The target is mouse B box and SPRY domain-containing protein (Bspry).

Target sequence: SPLLTQLWAASVLGSLSGVEEVLIDERTVSPLLHLSEDRRTLTFIAKKSKVCSDEPERFDHWPNALAATAFQTGLHAWIVNVKHSCAYKVGVASDQLPRKGSGNDCRLGHNAFSWVFSRYDQEFCFSHNGYHEPLPLLRCPAQLGMLLDLQAGELVFYEPASGTVLHIHRASFPQVLFPVFAVADQLISIVRGPLAT

Starting nanobody, numbered sequentially along the chain: EVQLVESGGGVVQPGGSLRLSCAASGFTFSSYAMYWYRQAAGIERELIASIYSGGSTNYVDSVKGRFTISRDNSENTMYLQMNSLRAEDTGLYYCASRSIYEGWTTEYDFDYWGQGTLVTVSS

The two are predicted to dock like this:
Amino acid sequence: SPLLTQLWAASVLGSLSGVEEVLIDERTVSPLLHLSEDRRTLTFIAKKSKVCSDEPERFDHWPNALAATAFQTGLHAWIVNVKHSCAYKVGVASDQLPRKGSGNDCRLGHNAFSWVFSRYDQEFCFSHNGYHEPLPLLRCPAQLGMLLDLQAGELVFYEPASGTVLHIHRASFPQVLFPVFAVADQLISIVRGPLAT
Amino acid sequence: EVQLVESGGGVVQPGGSLRLSCAASGFTFSSYAMYWYRQAAGIERELIASIYSGGSTNYVDSVKGRFTISRDNSENTMYLQMNSLRAEDTGLYYCASRSIYEGWTTEYDFDYWGQGTLVTVSS
Repeated sequence: SPLLTQLWAASVLGSLSGVEEVLIDERTVSPLLHLSEDRRTLTFIAKKSKVCSDEPERFDHWPNALAATAFQTGLHAWIVNVKHSCAYKVGVASDQLPRKGSGNDCRLGHNAFSWVFSRYDQEFCFSHNGYHEPLPLLRCPAQLGMLLDLQAGELVFYEPASGTVLHIHRASFPQVLFPVFAVADQLISIVRGPLAT
Repeated sequence: EVQLVESGGGVVQPGGSLRLSCAASGFTFSSYAMYWYRQAAGIERELIASIYSGGSTNYVDSVKGRFTISRDNSENTMYLQMNSLRAEDTGLYYCASRSIYEGWTTEYDFDYWGQGTLVTVSS
């Protein structure tokens, strides 16, 4: 909607709470992923890493990771550079998302605890609770922006360079949501926010 | 039984070209993403190129514009055309078929690797 686009623009100007640095929680990172020292880049690796500690929070099958910061109220925005990957998911997940096992309850978009924009090959999709909505994009975005309005119950995916809204999902979200990520080809990187330096 | 067999490696001068092949058997090749990795001495394997059944390709920046990945599903073979080779391209080149994640409706888990073919770029 035009109102949400206007709120997005205000958030870019730094006047809204929730424009913030998003960093990956190392304790959650799947052994199929390498996390960079600055905690922003997830790289899909050849073999499950043997150096990963066994954490209750760690995903052990799907190549997932969570951000360290949870969102509970307000407006939040973050951007992911996706230009290097043909296989990824980005979005939000509840703190109740299971971490262990190969079932759909840990597979992003296939359960009630995760809401993701996904790419695989040339296909794009928004997925939640096993419902997959194809998104007929004409070209592959290099960056994906997310705007989460917990008061309004809206999750917006957009292209930062153009301001184009790619998808809006409206729902009653649980009170605690984390940015969530998956990558199965090359890498994805969280873009530094305007206030991170 | 799944087999991936690389060939086409050799010694080449800087600026030269090589074409690597990966012959696949034991699975439905046309349905799977295929990958080239390389490993230089003392360094972990790195993913350098990928090709998906629907036509998407992806490359690490260091080879983009110089290397071309392709596949021939009728011959169950993947290729890597390497042009403008540099000394830093020296290493063992592996093909792989990894299916840790697939489209929205199918889930499976396998991880197959070839034995590697050596590429040496030296003057």

Every structure and effect on binding described here is a prediction model's plausible estimate, and none has been measured.

The first variant, S99D+E102K in the nanobody's CDR3, is expected to hurt binding. Neither side chain at position 99 has a steady partner. E102 rests against target Y120, whereas lysine only grazes it, and nanobody R98 and G103 lose hydrogen bonds to target A46 and R107, respectively. The two substitutions cannot be judged separately, and the starting design remains the running best.

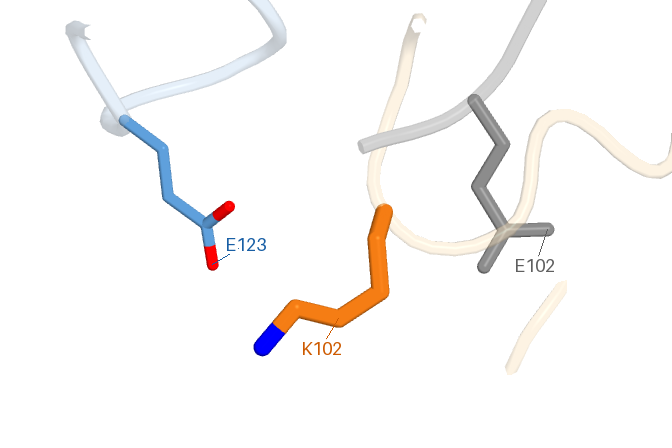
E102K near target E123, with the old side chain gray, the new one orange and the target blue. In every panel, a dashed line is a polar contact in that particular model; the text follows the consensus of the predictions, so the two can differ.

S99D+I100M is also computed to be unfavorable and is dropped. Nanobody I100 lightly brushes target L32, H61, W62 and P63, while the longer methionine settles against target Y120. A backbone hydrogen bond to target R107 passes from nanobody G103 to Y101. These exchanges do not clearly explain the setback.

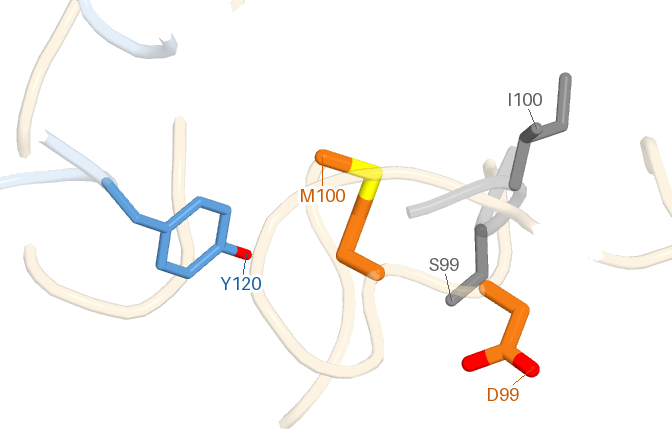
I100M and S99D, shown with target Y120.

With S99D+T105S+T106L, the modelled interaction gets stronger, and this becomes the running best. None of the three new CDR3 residues holds a steady target contact, and position 106 even gives up its backbone hydrogen bond to target R107. The loop's preferred shape may change, but the contacts leave the gain unexplained.

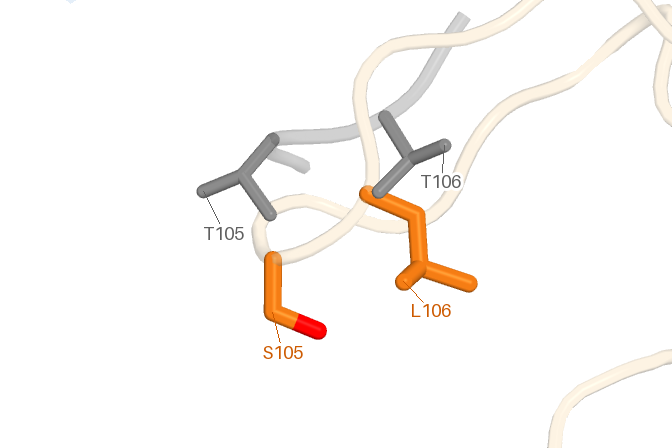
T106L and T105S, with no target residue near enough to draw.

Y35S+S105T+L106T is predicted to destabilize the complex relative to the new running best, and is set aside. The restored threonines only skim the target around W62. Position 35, in CDR1, has no steady partner before or after, yet nanobody S50 and N58 in CDR2 lose hydrogen bonds to target D185 and H84. Substitutions can thus disturb a loop whose sequence is untouched.

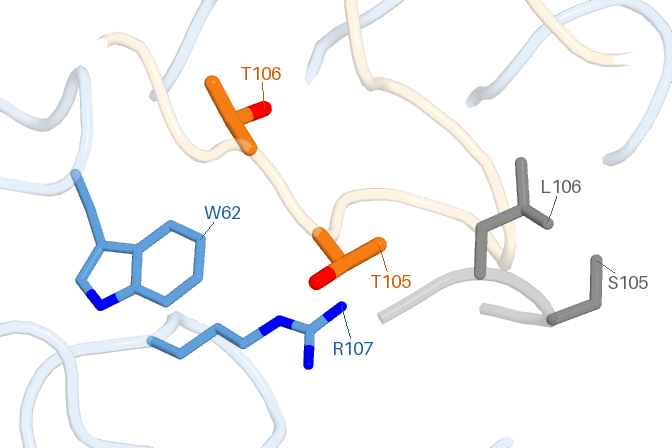
L106T and S105T, shown with target W62 and R107.

E102R+S105T+L106T is probably less likely to bind, by the model, and is not kept. In the running best, nanobody E102 makes a salt bridge and a backbone hydrogen bond with target R107. Arginine pairs with target E123 instead, while nanobody T106 supplies a backbone bond to R107. Leaving that target arginine without its acidic partner may be the cost.

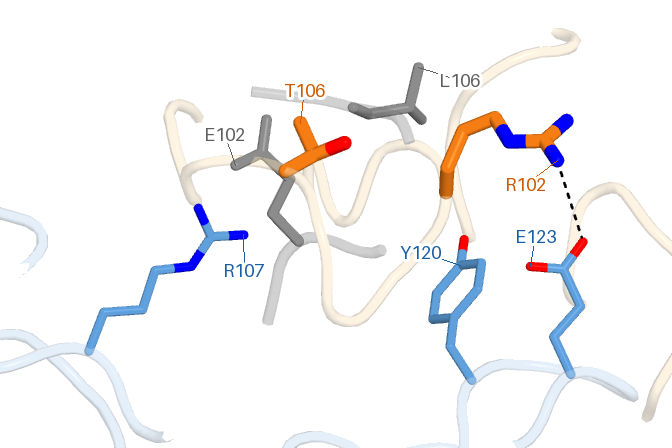
L106T and E102R among target R107, Y120 and E123.

Y35H+Y101T+L106W is expected to help, and all three substitutions enter the running best. Where leucine has no steady contact, tryptophan lies against target P63, Y88, K89, Y120 and A184. Its broad ring suits a surface built from aromatic rings, small nonpolar residues and a lysine's carbon chain. Nanobody H35 finds no partner, T101 grazes target Y120 just as tyrosine does, and S50 loses its bond to target D185. W106 is therefore the likeliest contributor, though it is not tested alone.

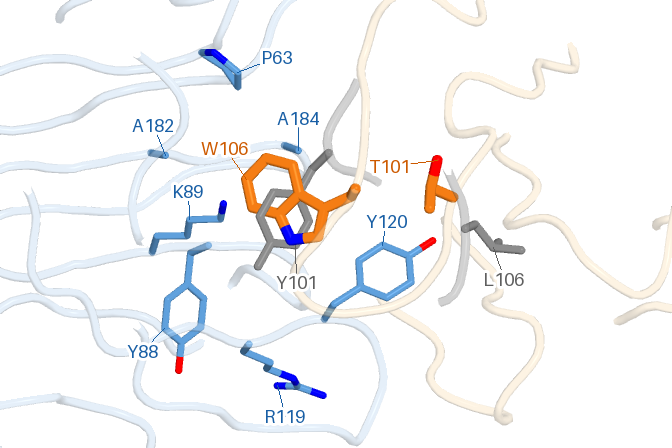
L106W and Y101T with target P63, Y88, K89, Y120 and A184.

The modelled interaction gets far weaker with G55R+S56N+R98P+E107Y, which is discarded. Nanobody S56 hydrogen-bonds to target D121 and the backbone of D121 and Q122, and the larger asparagine keeps none of this. Proline likewise loses R98's bonds to the target backbone at I45 and A46. The nanobody shifts, placing its P98 against target Y120 and its Y107 against a patch including target W62, P63 and A184. The new contacts apparently cannot replace the lost anchors.

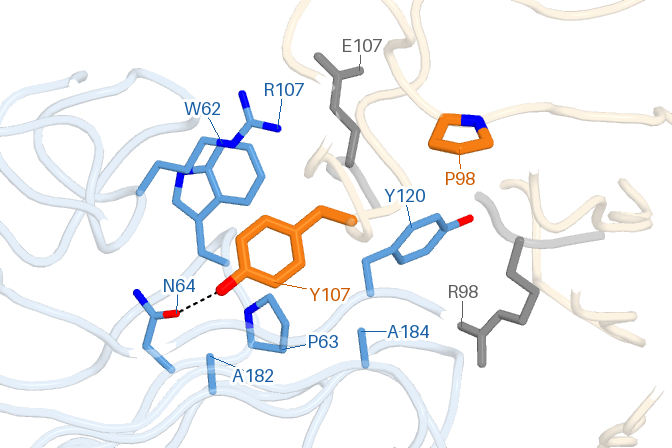
E107Y and R98P with target W62, P63, N64, R107, Y120 and A184.

S56H+E102V+W104G is computed to be strongly unfavorable, so the running best stands. The model cannot place this nanobody reliably, leaving only the old contacts to reason from. Histidine may be too bulky for the serine's bonding network at target D121, and glycine removes the ring covering target C125 and H132. Nanobody E102, which only brushes target Y120, has less to lose.

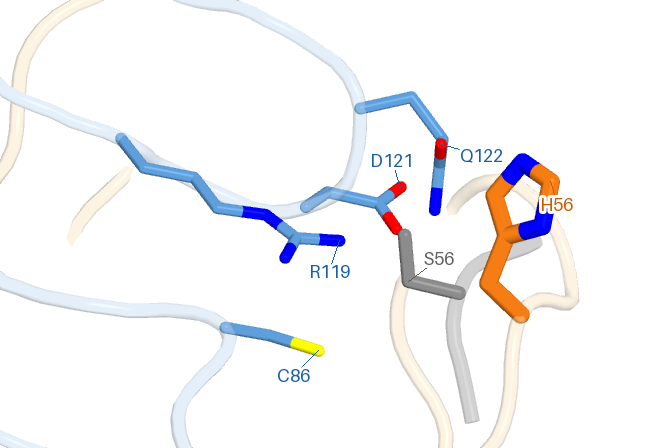
S56H, shown with target C86, R119, D121 and Q122.

E102R+W104Y+S105D+E107T is predicted to stabilize the complex slightly and becomes the running best. Nanobody D105 turns serine's glancing contacts into salt bridges with target K89 and R107 and a hydrogen bond to target H110, a natural fit for an acid in a basic patch. Tyrosine at 104 still covers target C125 and H132, while nanobody R102 and T107 make little or no contact. Arginine at 102 may be tolerable now because D105 gives target R107 an acidic partner.

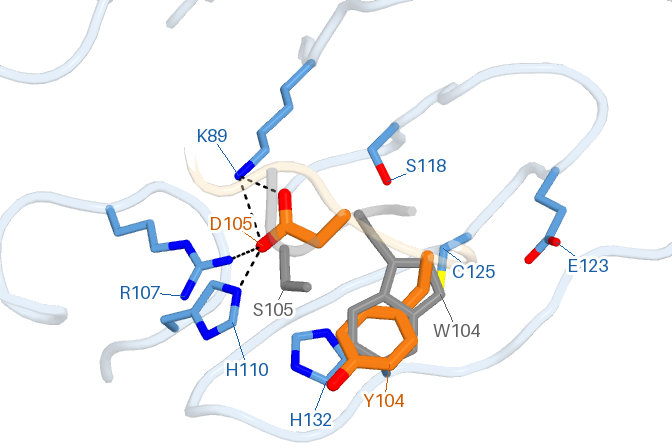
W104Y and S105D with target K89, R107, H110, C125 and H132.

T101S+Y104W+W106F leaves predicted binding about the same and is not adopted. Phenylalanine keeps most of W106's contacts but loses target A182. Meanwhile, tryptophan at 104 adds target H110, and nanobody S101 makes a backbone hydrogen bond to target Y120. Small gains and losses may cancel, and either ring seems acceptable at 106.

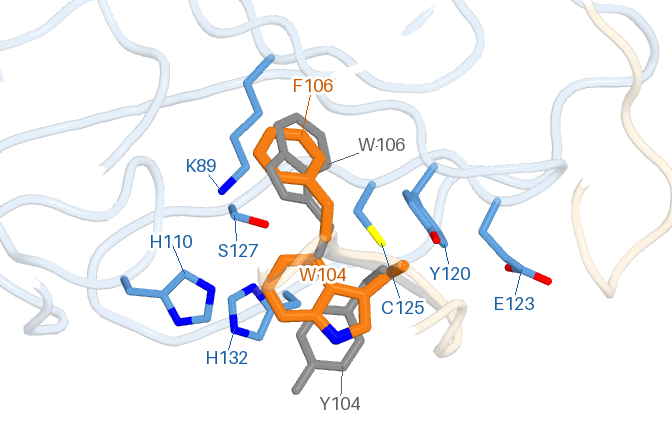
W106F and Y104W with target K89, H110, Y120, C125 and H132.

By the model, I100L+T101K+R102S is about as likely to bind as the running best, which stays. Lysine at 101 reaches farther than threonine, lying along target Y120 and forming a salt bridge with target E123, while nanobody L100 and S102 make only light contacts. A surface salt bridge often yields little, since both charges must give up some contact with water.

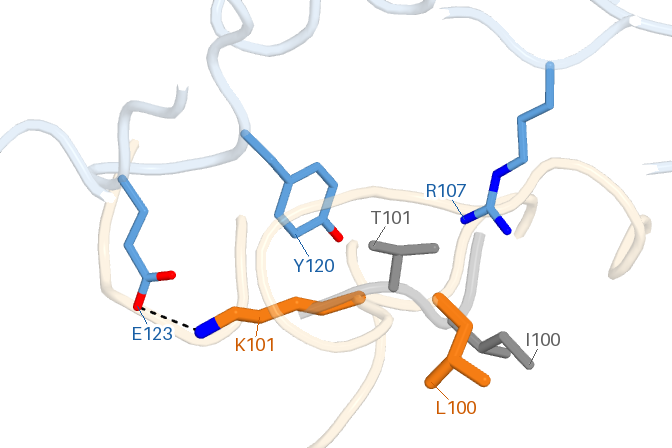
T101K and I100L near target R107, Y120 and E123.

D99I+Y112S is computed to be neutral and is passed over. Isoleucine trades aspartate's hydrogen bond and packing with target Y120 for a nonpolar contact with target A184. Nanobody position 112 has no steady partner either way. Elsewhere, the hydrogen bond to target Q186 moves from nanobody L47 to N58, and nanobody Y104 slips off target C125, suggesting an even exchange.

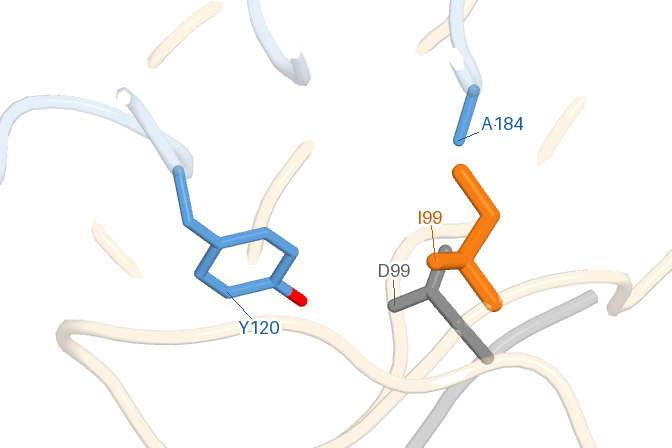
D99I, shown with target Y120 and A184.

The CDR1 pair S31R+H35Y is expected neither to help nor to hurt, leaving the running best unchanged. Arginine finds no partner, and tyrosine just reaches target Y120. Nanobody S50 regains its bond to target D185, but D99 loses its own to target Y120, and R98 swaps a bond to target A46 for one to A184.

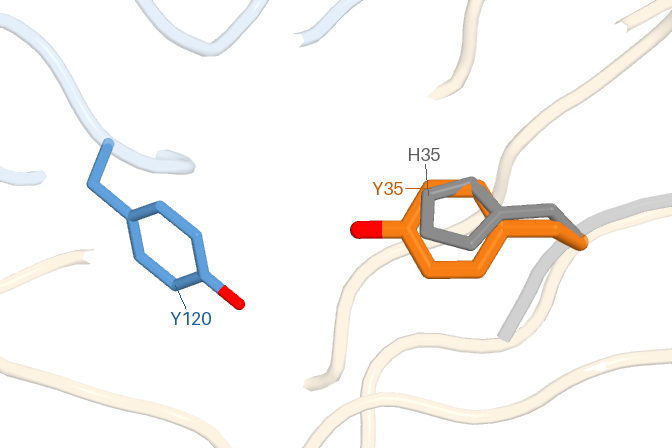
H35Y, shown with target Y120.

G55H+T57W+Y104L is predicted to destabilize the complex greatly and is rejected. No dependable binding arrangement emerges. Nanobody G55 and T57 touch the target only lightly, but they flank S56, so bulky replacements could distort the turn that holds target D121. Leucine also removes the aromatic face presented to target C125 and H132. Either disruption, or both, could be responsible.

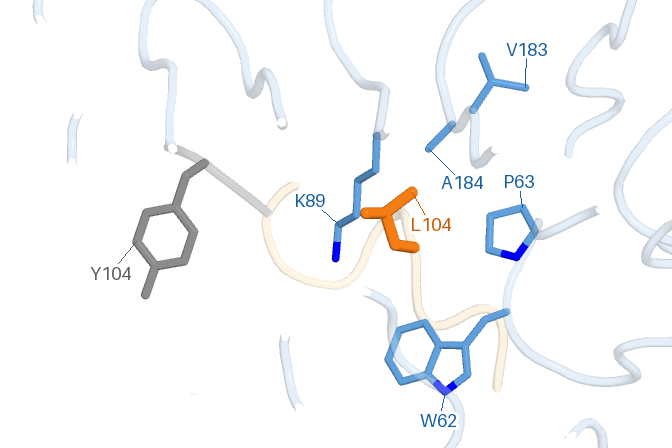
Y104L, shown with target W62, P63, K89, V183 and A184.

With D99I+Y104W, the modelled interaction gets slightly stronger, giving a new running best. Isoleucine gives up the hydrogen bond to target Y120 but nestles against both Y120 and A184. Tryptophan retains target C125 and H132, extends to H110 and S127, and hydrogen-bonds to H132. Each substitution also appears in an earlier neutral variant, so the benefit may depend on pairing them or on retaining nanobody residues such as W106.

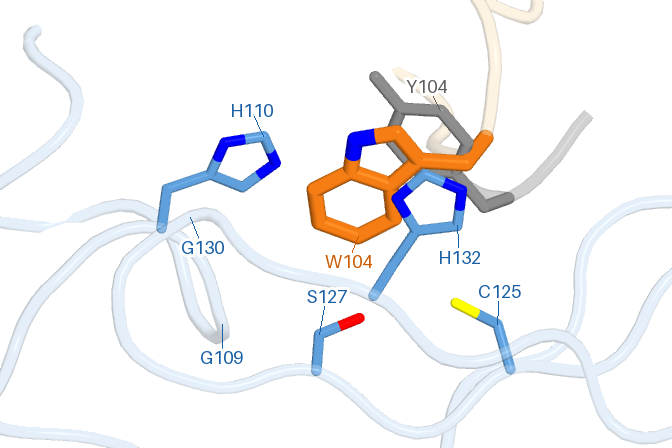
Y104W with target G109, H110, C125, S127, G130 and H132.

Y32N+I100T is expected to hurt and is not carried forward. Nanobody position 32 has no steady target contact, and position 100 only grazes target Y120, before and after. However, nanobody Y52 loses packing with target D185, R45 loses target A46, and R98 loses its bond to target I45, although new bonds form elsewhere. The larger original side chains may help support the loops.

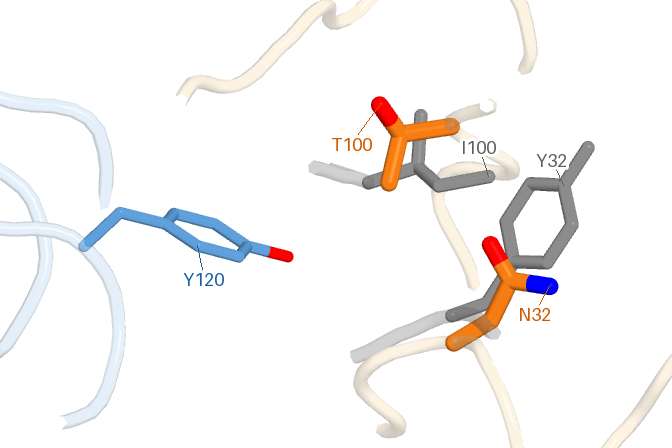
I100T and Y32N, shown with target Y120.

S31R+H35Y+T101Y leaves the modelled interaction essentially unchanged, and the running best holds. Nanobody R31 again has no partner, Y35 hydrogen-bonds to the backbone of target A184, and Y101 spreads from target Y120 to E123. These gains may be offset at nanobody W104, which picks up target P134 but loses H110, C125 and S127.

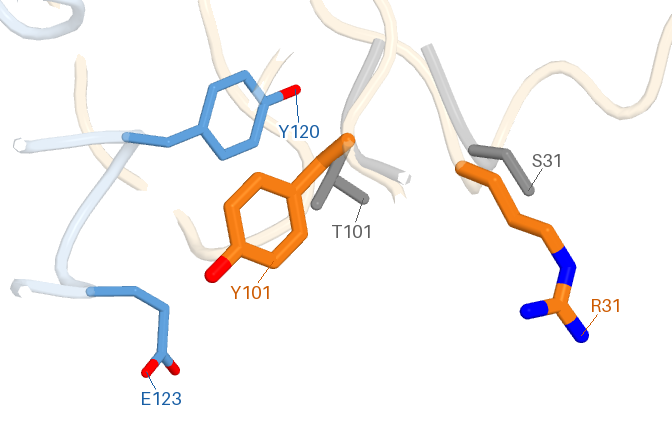
T101Y and S31R, shown with target Y120 and E123.

The best design overall is the D99I+Y104W variant, which differs from the start by Y35H+S99I+Y101T+E102R+T105D+T106W+E107T. Its interface is confidently modelled, and it is predicted to be far more likely to bind than the starting nanobody.

Final sequence: EVQLVESGGGVVQPGGSLRLSCAASGFTFSSYAMHWYRQAAGIERELIASIYSGGSTNYVDSVKGRFTISRDNSENTMYLQMNSLRAEDTGLYYCASRIITRGWDWTYDFDYWGQGTLVTVSS

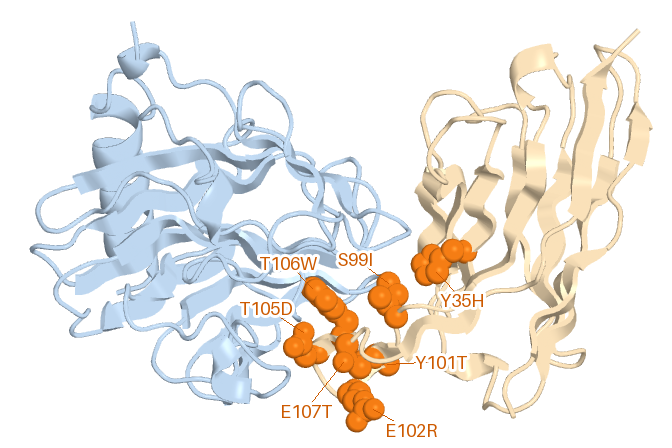
The final complex, with the target pale blue, the nanobody pale orange and side chains that differ from the start as orange spheres.

Against Bspry, the predictions favor a CDR3 with an acid between two aromatic residues. Nanobody position 106 suits tryptophan, or perhaps phenylalanine, against target P63, Y88, K89, Y120 and A184. Position 105 suits aspartate, paired with target K89 and R107. Position 104 suits tryptophan or tyrosine over target C125 and H132, with a slight edge for tryptophan alongside isoleucine at 99. Because substitutions come in groups, these individual preferences are inferences.

The predictions also favor keeping the original anchors: nanobody Y52 and N58 around target C86 and D185, the small residues G54 to S56 at target D121, and R98 bonded to the target backbone at I45 and A46. They argue against crowding the CDR2 turn, a feature of all three large setbacks, and against the accompanying loss of arginine at 98 or of the ring at 104. Extra contacts from nanobody positions 35 and 101 bring no clear predicted gain, so preserving the aromatic packing and polar anchors comes first.